# Point mutations in a minibinder against an actinomycete acyl carrier protein

The binder, a helical protein of 85 residues, covered a surface of an acyl carrier protein from Actinomycetes where exposed leucine and methionine side chains lie among serine and acidic residues, next to a loop bearing a valine. Nothing was tested at the bench, and all structures and effects on binding described here were computed.

Target sequence: MKYGDLRSILVEAAGSVQQLDDGQEIIDADLYDLGYDSLALMEMAARIKERFDVDIPDEEVTDLRTLRHILDRVNSSTGATA

Starting binder sequence: MSPEVRRLYERLRALIRAPVLDEREARDIERDLDAMIRRDEREVAGKDTAEARAKRFSIPYYKEMKKMLEQARERNAAALAAAHQ

In the starting complex, binder helix 3 placed Tyr61, Glu64, Met65 and Met68 around target Leu39. From binder helix 1, Tyr9 reached target Asp37 and Leu39, Arg13 rested against target Val17, and Arg6 lay near the like charge of target Arg47. Binder Met1 met target Glu43. Each mutant was made from the running best, initially this design, and compared with it.

## Glu25→Asp

Glu25→Asp was predicted to be tolerated, with computed binding essentially unchanged. The position lies in binder helix 2, and neither the glutamate nor the shorter aspartate made lasting contact with the target. The starting design remained the running best.

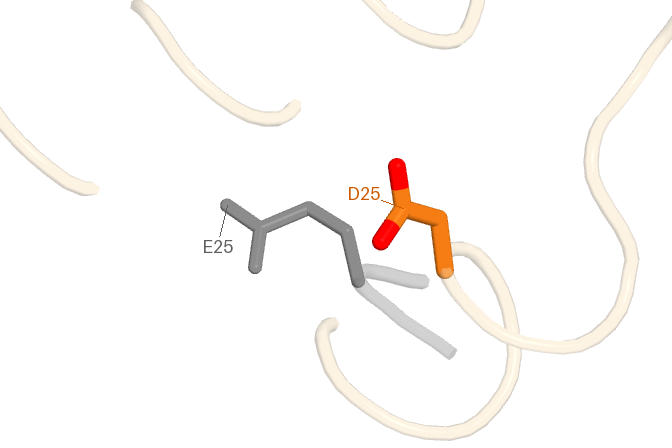
Glu25→Asp, with the old side chain in gray and the new one in orange; target residues, blue in the close-ups, are here too distant to be drawn. The close-ups each come from a single predicted structure, whose polar contacts are dashed; only those that persist from model to model count as bonds in the text.

## Phe57→Arg

With Phe57→Arg, computed binding went up. The phenylalanine, in binder helix 3, had no persistent partner on the target, whereas the arginine grazed target Ala46. So light a contact hardly explains the gain, although a positive charge may suit a surface carrying Glu43 and Asp58. This mutant became the running best.

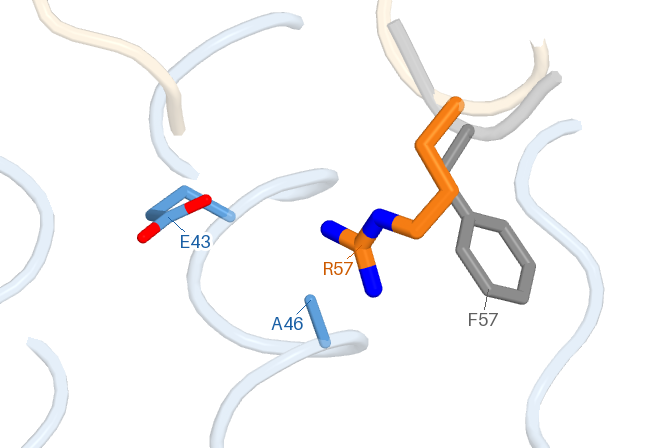
Phe57→Arg, shown with target Glu43 and Ala46.

## Tyr61→Asn

Tyr61→Asn gave a poorer predicted binder. From helix 3, the tyrosine had lain against target Leu39 and Met42 and formed a hydrogen bond with Glu43. Asparagine kept only the Leu39 contact, probably because it is too short and polar to cover the hydrophobic patch and reach the carboxylate. Tyr61 was retained.

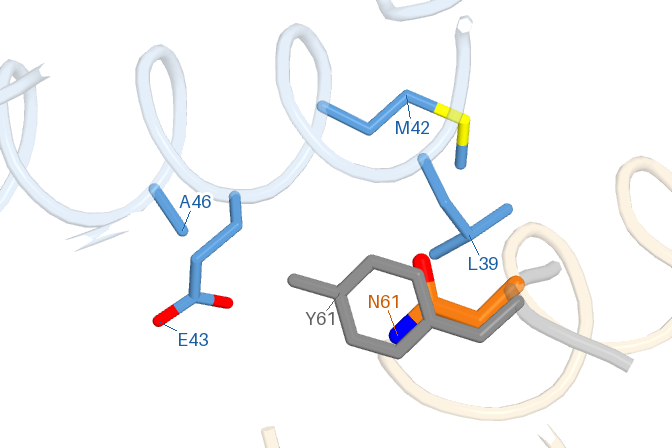
Tyr61→Asn, shown with target Leu39, Met42, Glu43 and Ala46.

## Glu64→Phe

The modelled interface deteriorated sharply with Glu64→Phe. The glutamate, also in helix 3, had hydrogen-bonded to target Ser38 while fitting against Ser38, Leu39 and Met42. The mutant could not be placed reliably on the target, so its contacts are unknown. A bulky ring unable to replace the bond to serine is a plausible cause, and the mutation was dropped.

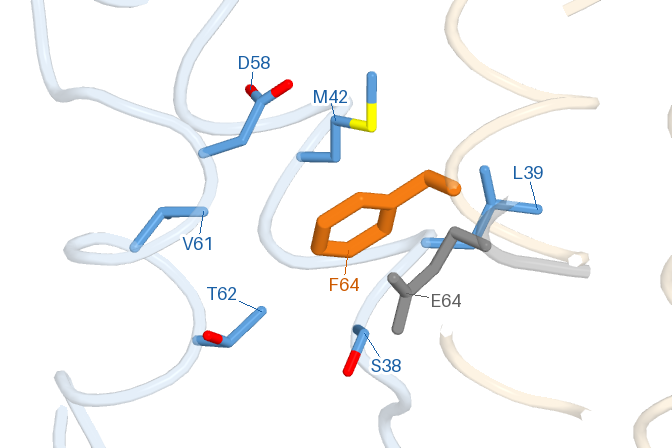
Glu64→Phe, with target residues including Ser38, Leu39 and Met42.

## Tyr61→Ile

Tyr61→Ile came out far behind in the prediction and was not kept. No dependable binding arrangement emerged once the tyrosine that had engaged target Leu39, Met42 and Glu43 was replaced. Hydrophobicity alone therefore seemed insufficient here, since the branched isoleucine offers neither a flat ring nor a hydroxyl.

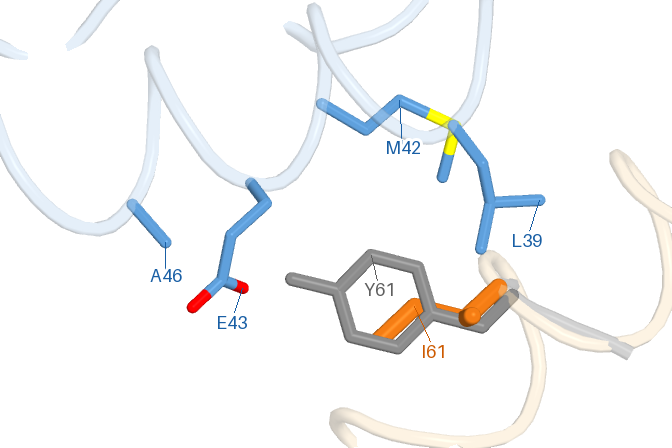
Tyr61→Ile, laid onto the earlier design's pose, with target Leu39, Met42, Glu43 and Ala46.

## Tyr61→His

Tyr61→His was predicted to be severely damaging, and the binder's position on the target became uncertain. Histidine is aromatic and can form hydrogen bonds, but it is shorter and more polar than tyrosine. Together with the asparagine and isoleucine mutants, this suggested that the site needs both a ring over target Leu39 and Met42 and enough reach to bond with Glu43. The tyrosine stayed.

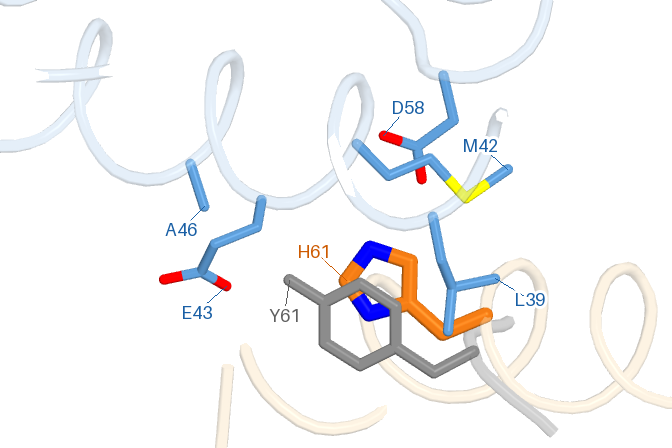
Tyr61→His, shown with target Leu39, Met42, Glu43, Ala46 and Asp58.

## Glu64→Ile

Computed binding went down steeply with Glu64→Ile. Where the glutamate had engaged target Ser38, Leu39 and Met42, the mutant yielded no trustworthy complex. An aromatic and an aliphatic replacement had now fared alike, which points to the hydrogen bond with Ser38, although charge and shape changed too. The running best kept Glu64.

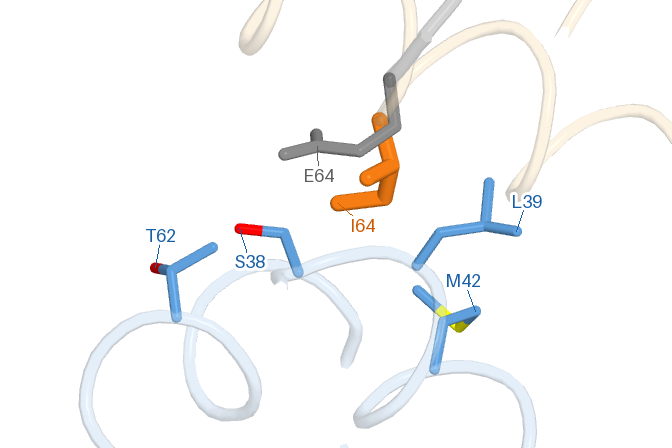
Glu64→Ile, shown with target Ser38, Leu39, Met42 and Thr62.

## Leu33→Ile

Leu33→Ile came out about level with the running best in the prediction. Neither isomer at this helix 2 position engaged the target consistently, and the exchange preserved size and hydrophobicity. The mutation was not carried forward.

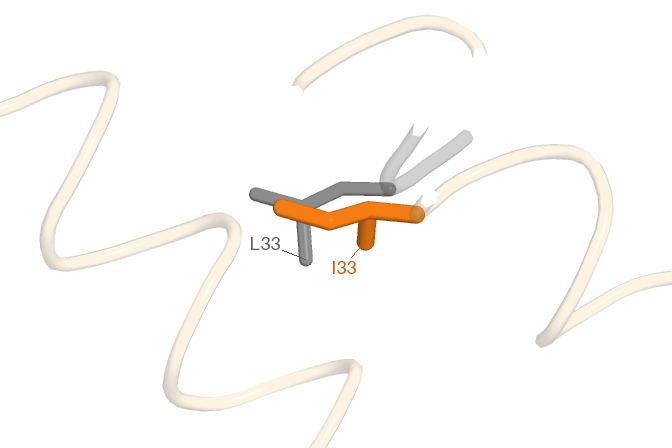
Leu33→Ile, with no target residue near enough to be drawn.

## Arg57→Ile

Arg57→Ile was predicted to be damaging. The arginine's glancing contact with target Ala46 disappeared, and isoleucine formed nothing lasting in its place. As with the original phenylalanine, an uncharged side chain seemed less suited to this acidic neighbourhood than a long, positive one. Arg57 was retained.

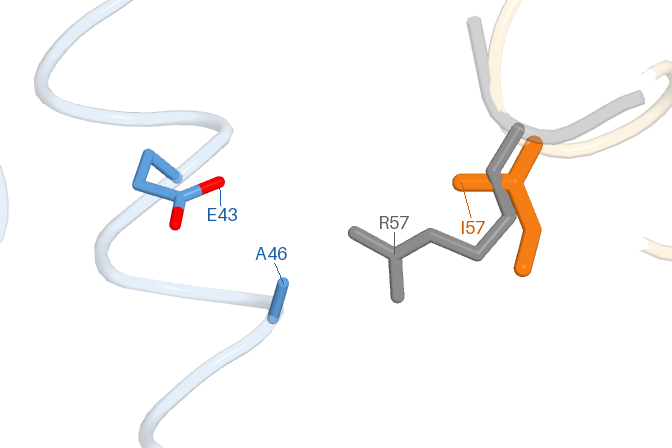
Arg57→Ile, shown with target Glu43 and Ala46.

## Tyr9→Phe

Tyr9→Phe made a much poorer predicted binder and was discarded. The tyrosine, in helix 1, had hydrogen-bonded to target Asp37 and leaned on Asp37 and Leu39, whereas phenylalanine contacted only Leu39. Binder Arg13 also shifted, leaving target Val17 and bonding to Ser16 and the backbone of Ala14. Because the mutation removes only a hydroxyl, the lost bond to Asp37 is the likeliest cause, and the new Arg13 bonds evidently did not compensate.

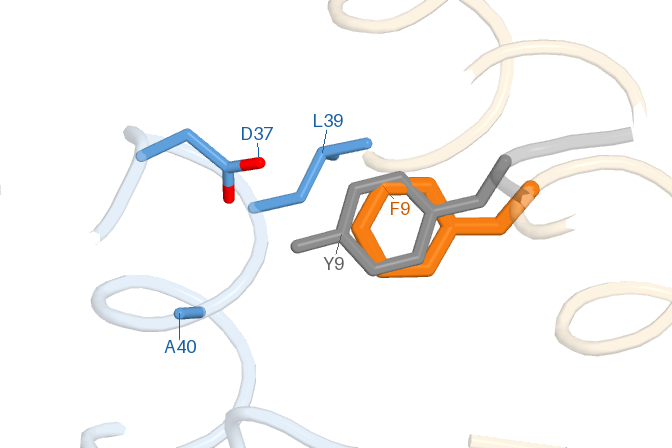
Tyr9→Phe, shown with target Asp37, Leu39 and Ala40.

## Met1→Pro

With Met1→Pro, the modelled interface deteriorated greatly. At the binder's N-terminus, methionine had rested on target Glu43 and made a backbone hydrogen bond to it. Proline only brushed that residue. Its short, constrained ring may have offered less surface and held the terminus poorly for bonding. Met1 was kept.

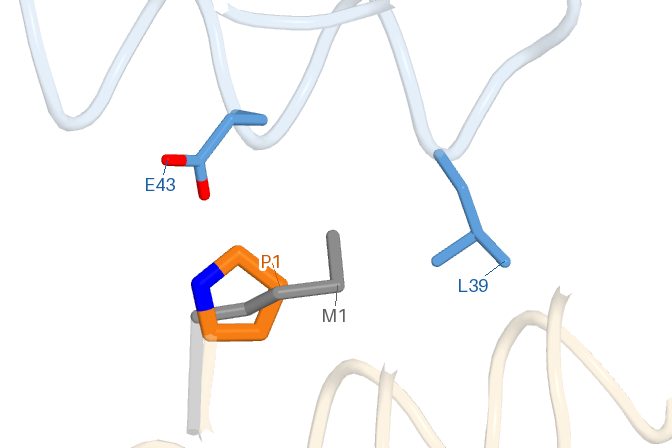
Met1→Pro, shown with target Leu39 and Glu43.

## Met1→Asn

Met1→Asn fell far behind in the prediction and was likewise dropped. The complex was too uncertain to show what became of the contacts with target Glu43. Asparagine has an ordinary backbone, so proline's rigidity cannot account for both results. The long, nonpolar methionine side chain probably mattered in itself.

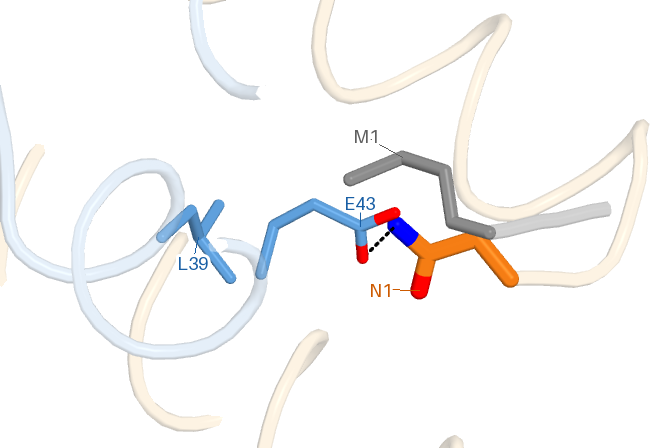
Met1→Asn, shown with target Leu39 and Glu43.

## Pro60→Leu

Pro60→Leu was predicted to be advantageous. Proline and leucine both made only marginal contact with target Met42 and Asp58, so the local contacts do not explain the result. Elsewhere, binder Arg13 gained a hydrogen bond to the backbone of target Ala14. Removing a proline from helix 3 may have regularised the helix and helped to position its other side chains. The mutant, carrying Phe57→Arg/Pro60→Leu, became the running best.

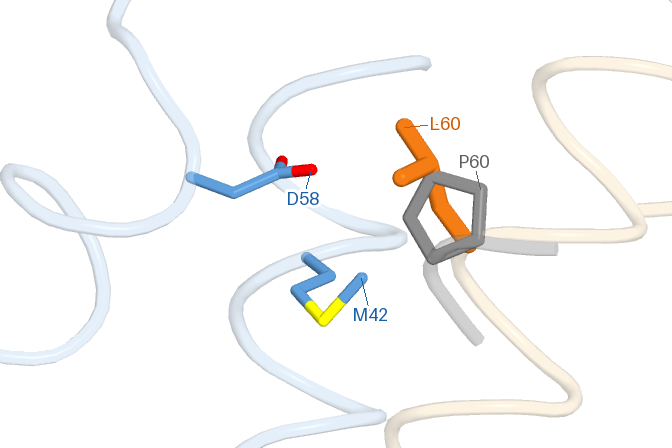
Pro60→Leu, shown with target Met42 and Asp58.

## Arg57→Val

Arg57→Val sent computed binding sharply down. In the running best, which now contained Leu60, the arginine formed a salt bridge with target Asp58 and a hydrogen bond to the backbone of Met42. The short, nonpolar valine side chain can make neither, and it had no stable contact with the target. Binder Met68 also lost its contact with target Leu39. The mutation was not adopted.

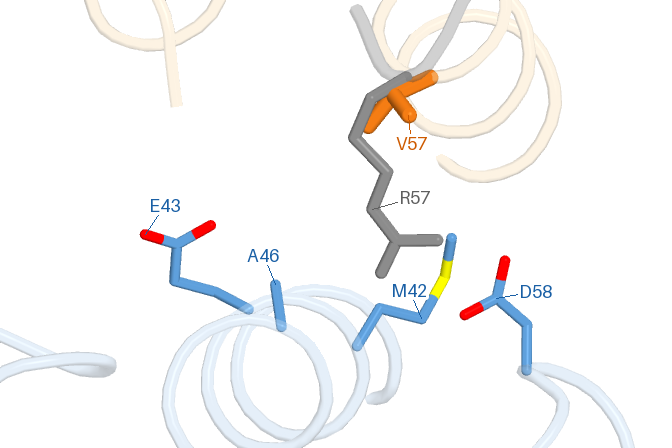
Arg57→Val, shown with target Met42, Glu43, Ala46 and Asp58.

## Arg57→Met

Arg57→Met was predicted to be strongly damaging. Methionine merely skimmed target Ala46, with no counterpart to the bonds with Met42 and Asp58. Binder Arg13 lost its bond to target Ala14, and binder Met68 again parted from target Leu39. Since methionine is also long and flexible, the charged, hydrogen-bonding tip of arginine appeared to be the important feature. Arg57 stayed in place.

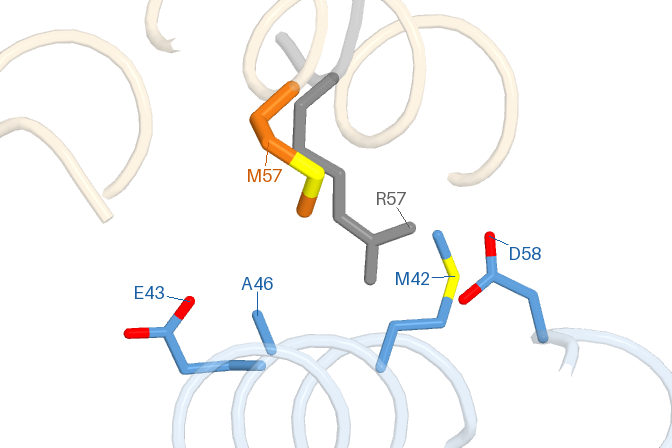
Arg57→Met, shown with target Met42, Glu43, Ala46 and Asp58.

## Arg13→Val

The modelled interface improved with Arg13→Val. This helix 1 position gave up its hydrogen bond to the backbone of target Ala14 but stayed against Val17. In addition, binder Tyr9 and Arg17 came into contact with target Val17, and binder Glu10 formed a hydrogen bond with target Ser16. A compact, nonpolar side chain may have let the target loop settle more closely along the helix. The mutation was carried forward.

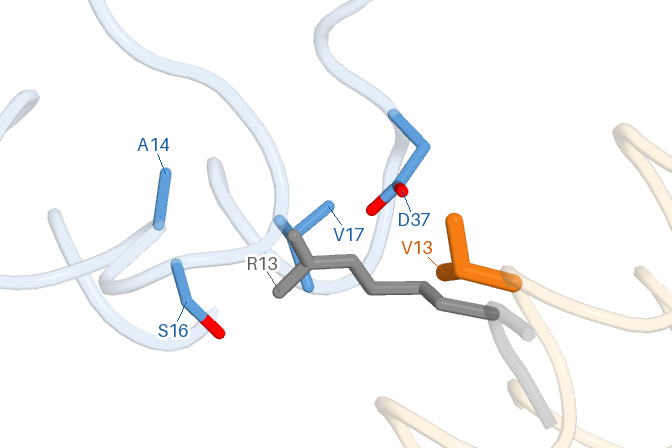
Arg13→Val, shown with target Ala14, Ser16, Val17 and Asp37.

## Arg13→Val/Phe57→Arg/Pro60→Leu

The best design overall combined Arg13→Val/Phe57→Arg/Pro60→Leu. It was a far better predicted binder than the starting design, and its interface was modelled with confidence.

Final binder sequence: MSPEVRRLYERLVALIRAPVLDEREARDIERDLDAMIRRDEREVAGKDTAEARAKRRSILYYKEMKKMLEQARERNAAALAAAHQ

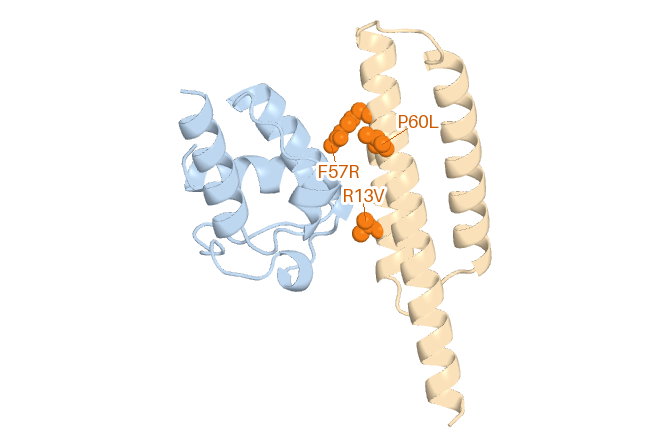
The whole final complex, with the target in pale blue, the binder in pale orange and the side chains that differ from the start as orange spheres.

The predictions favored a binder that surrounds target Leu39 with nonpolar surface and bonds to the polar residues around it. Binder Tyr9, Tyr61 and Glu64 each did both, bonding to target Asp37, Glu43 and Ser38, respectively. Methionine was preferred at binder position 1, against target Leu39 and Glu43. Binder Met65 and Met68 also covered Leu39 but were never varied.

At one edge of this patch, the predictions favored arginine at binder position 57, paired with target Asp58 and the Met42 backbone, and leucine over proline at position 60. At the other, they favored a compact valine at position 13 against target Val17. Around it, binder Arg6 bonded to the backbone of target Ala13 and Ala14, binder Glu10 to target Ser16, and binder Arg17 to target Gln18 and the backbone of Val17 and Gly35. None of these neighbours was mutated, and Arg6 remained close to the positive charge of target Arg47.

Conservative changes in helix 2 made little predicted difference. The changes to avoid, according to the predictions, were proline or asparagine at the N-terminus, loss of the hydroxyl at position 9, nonpolar side chains at positions 57 and 64, and smaller substitutes for the tyrosine at position 61.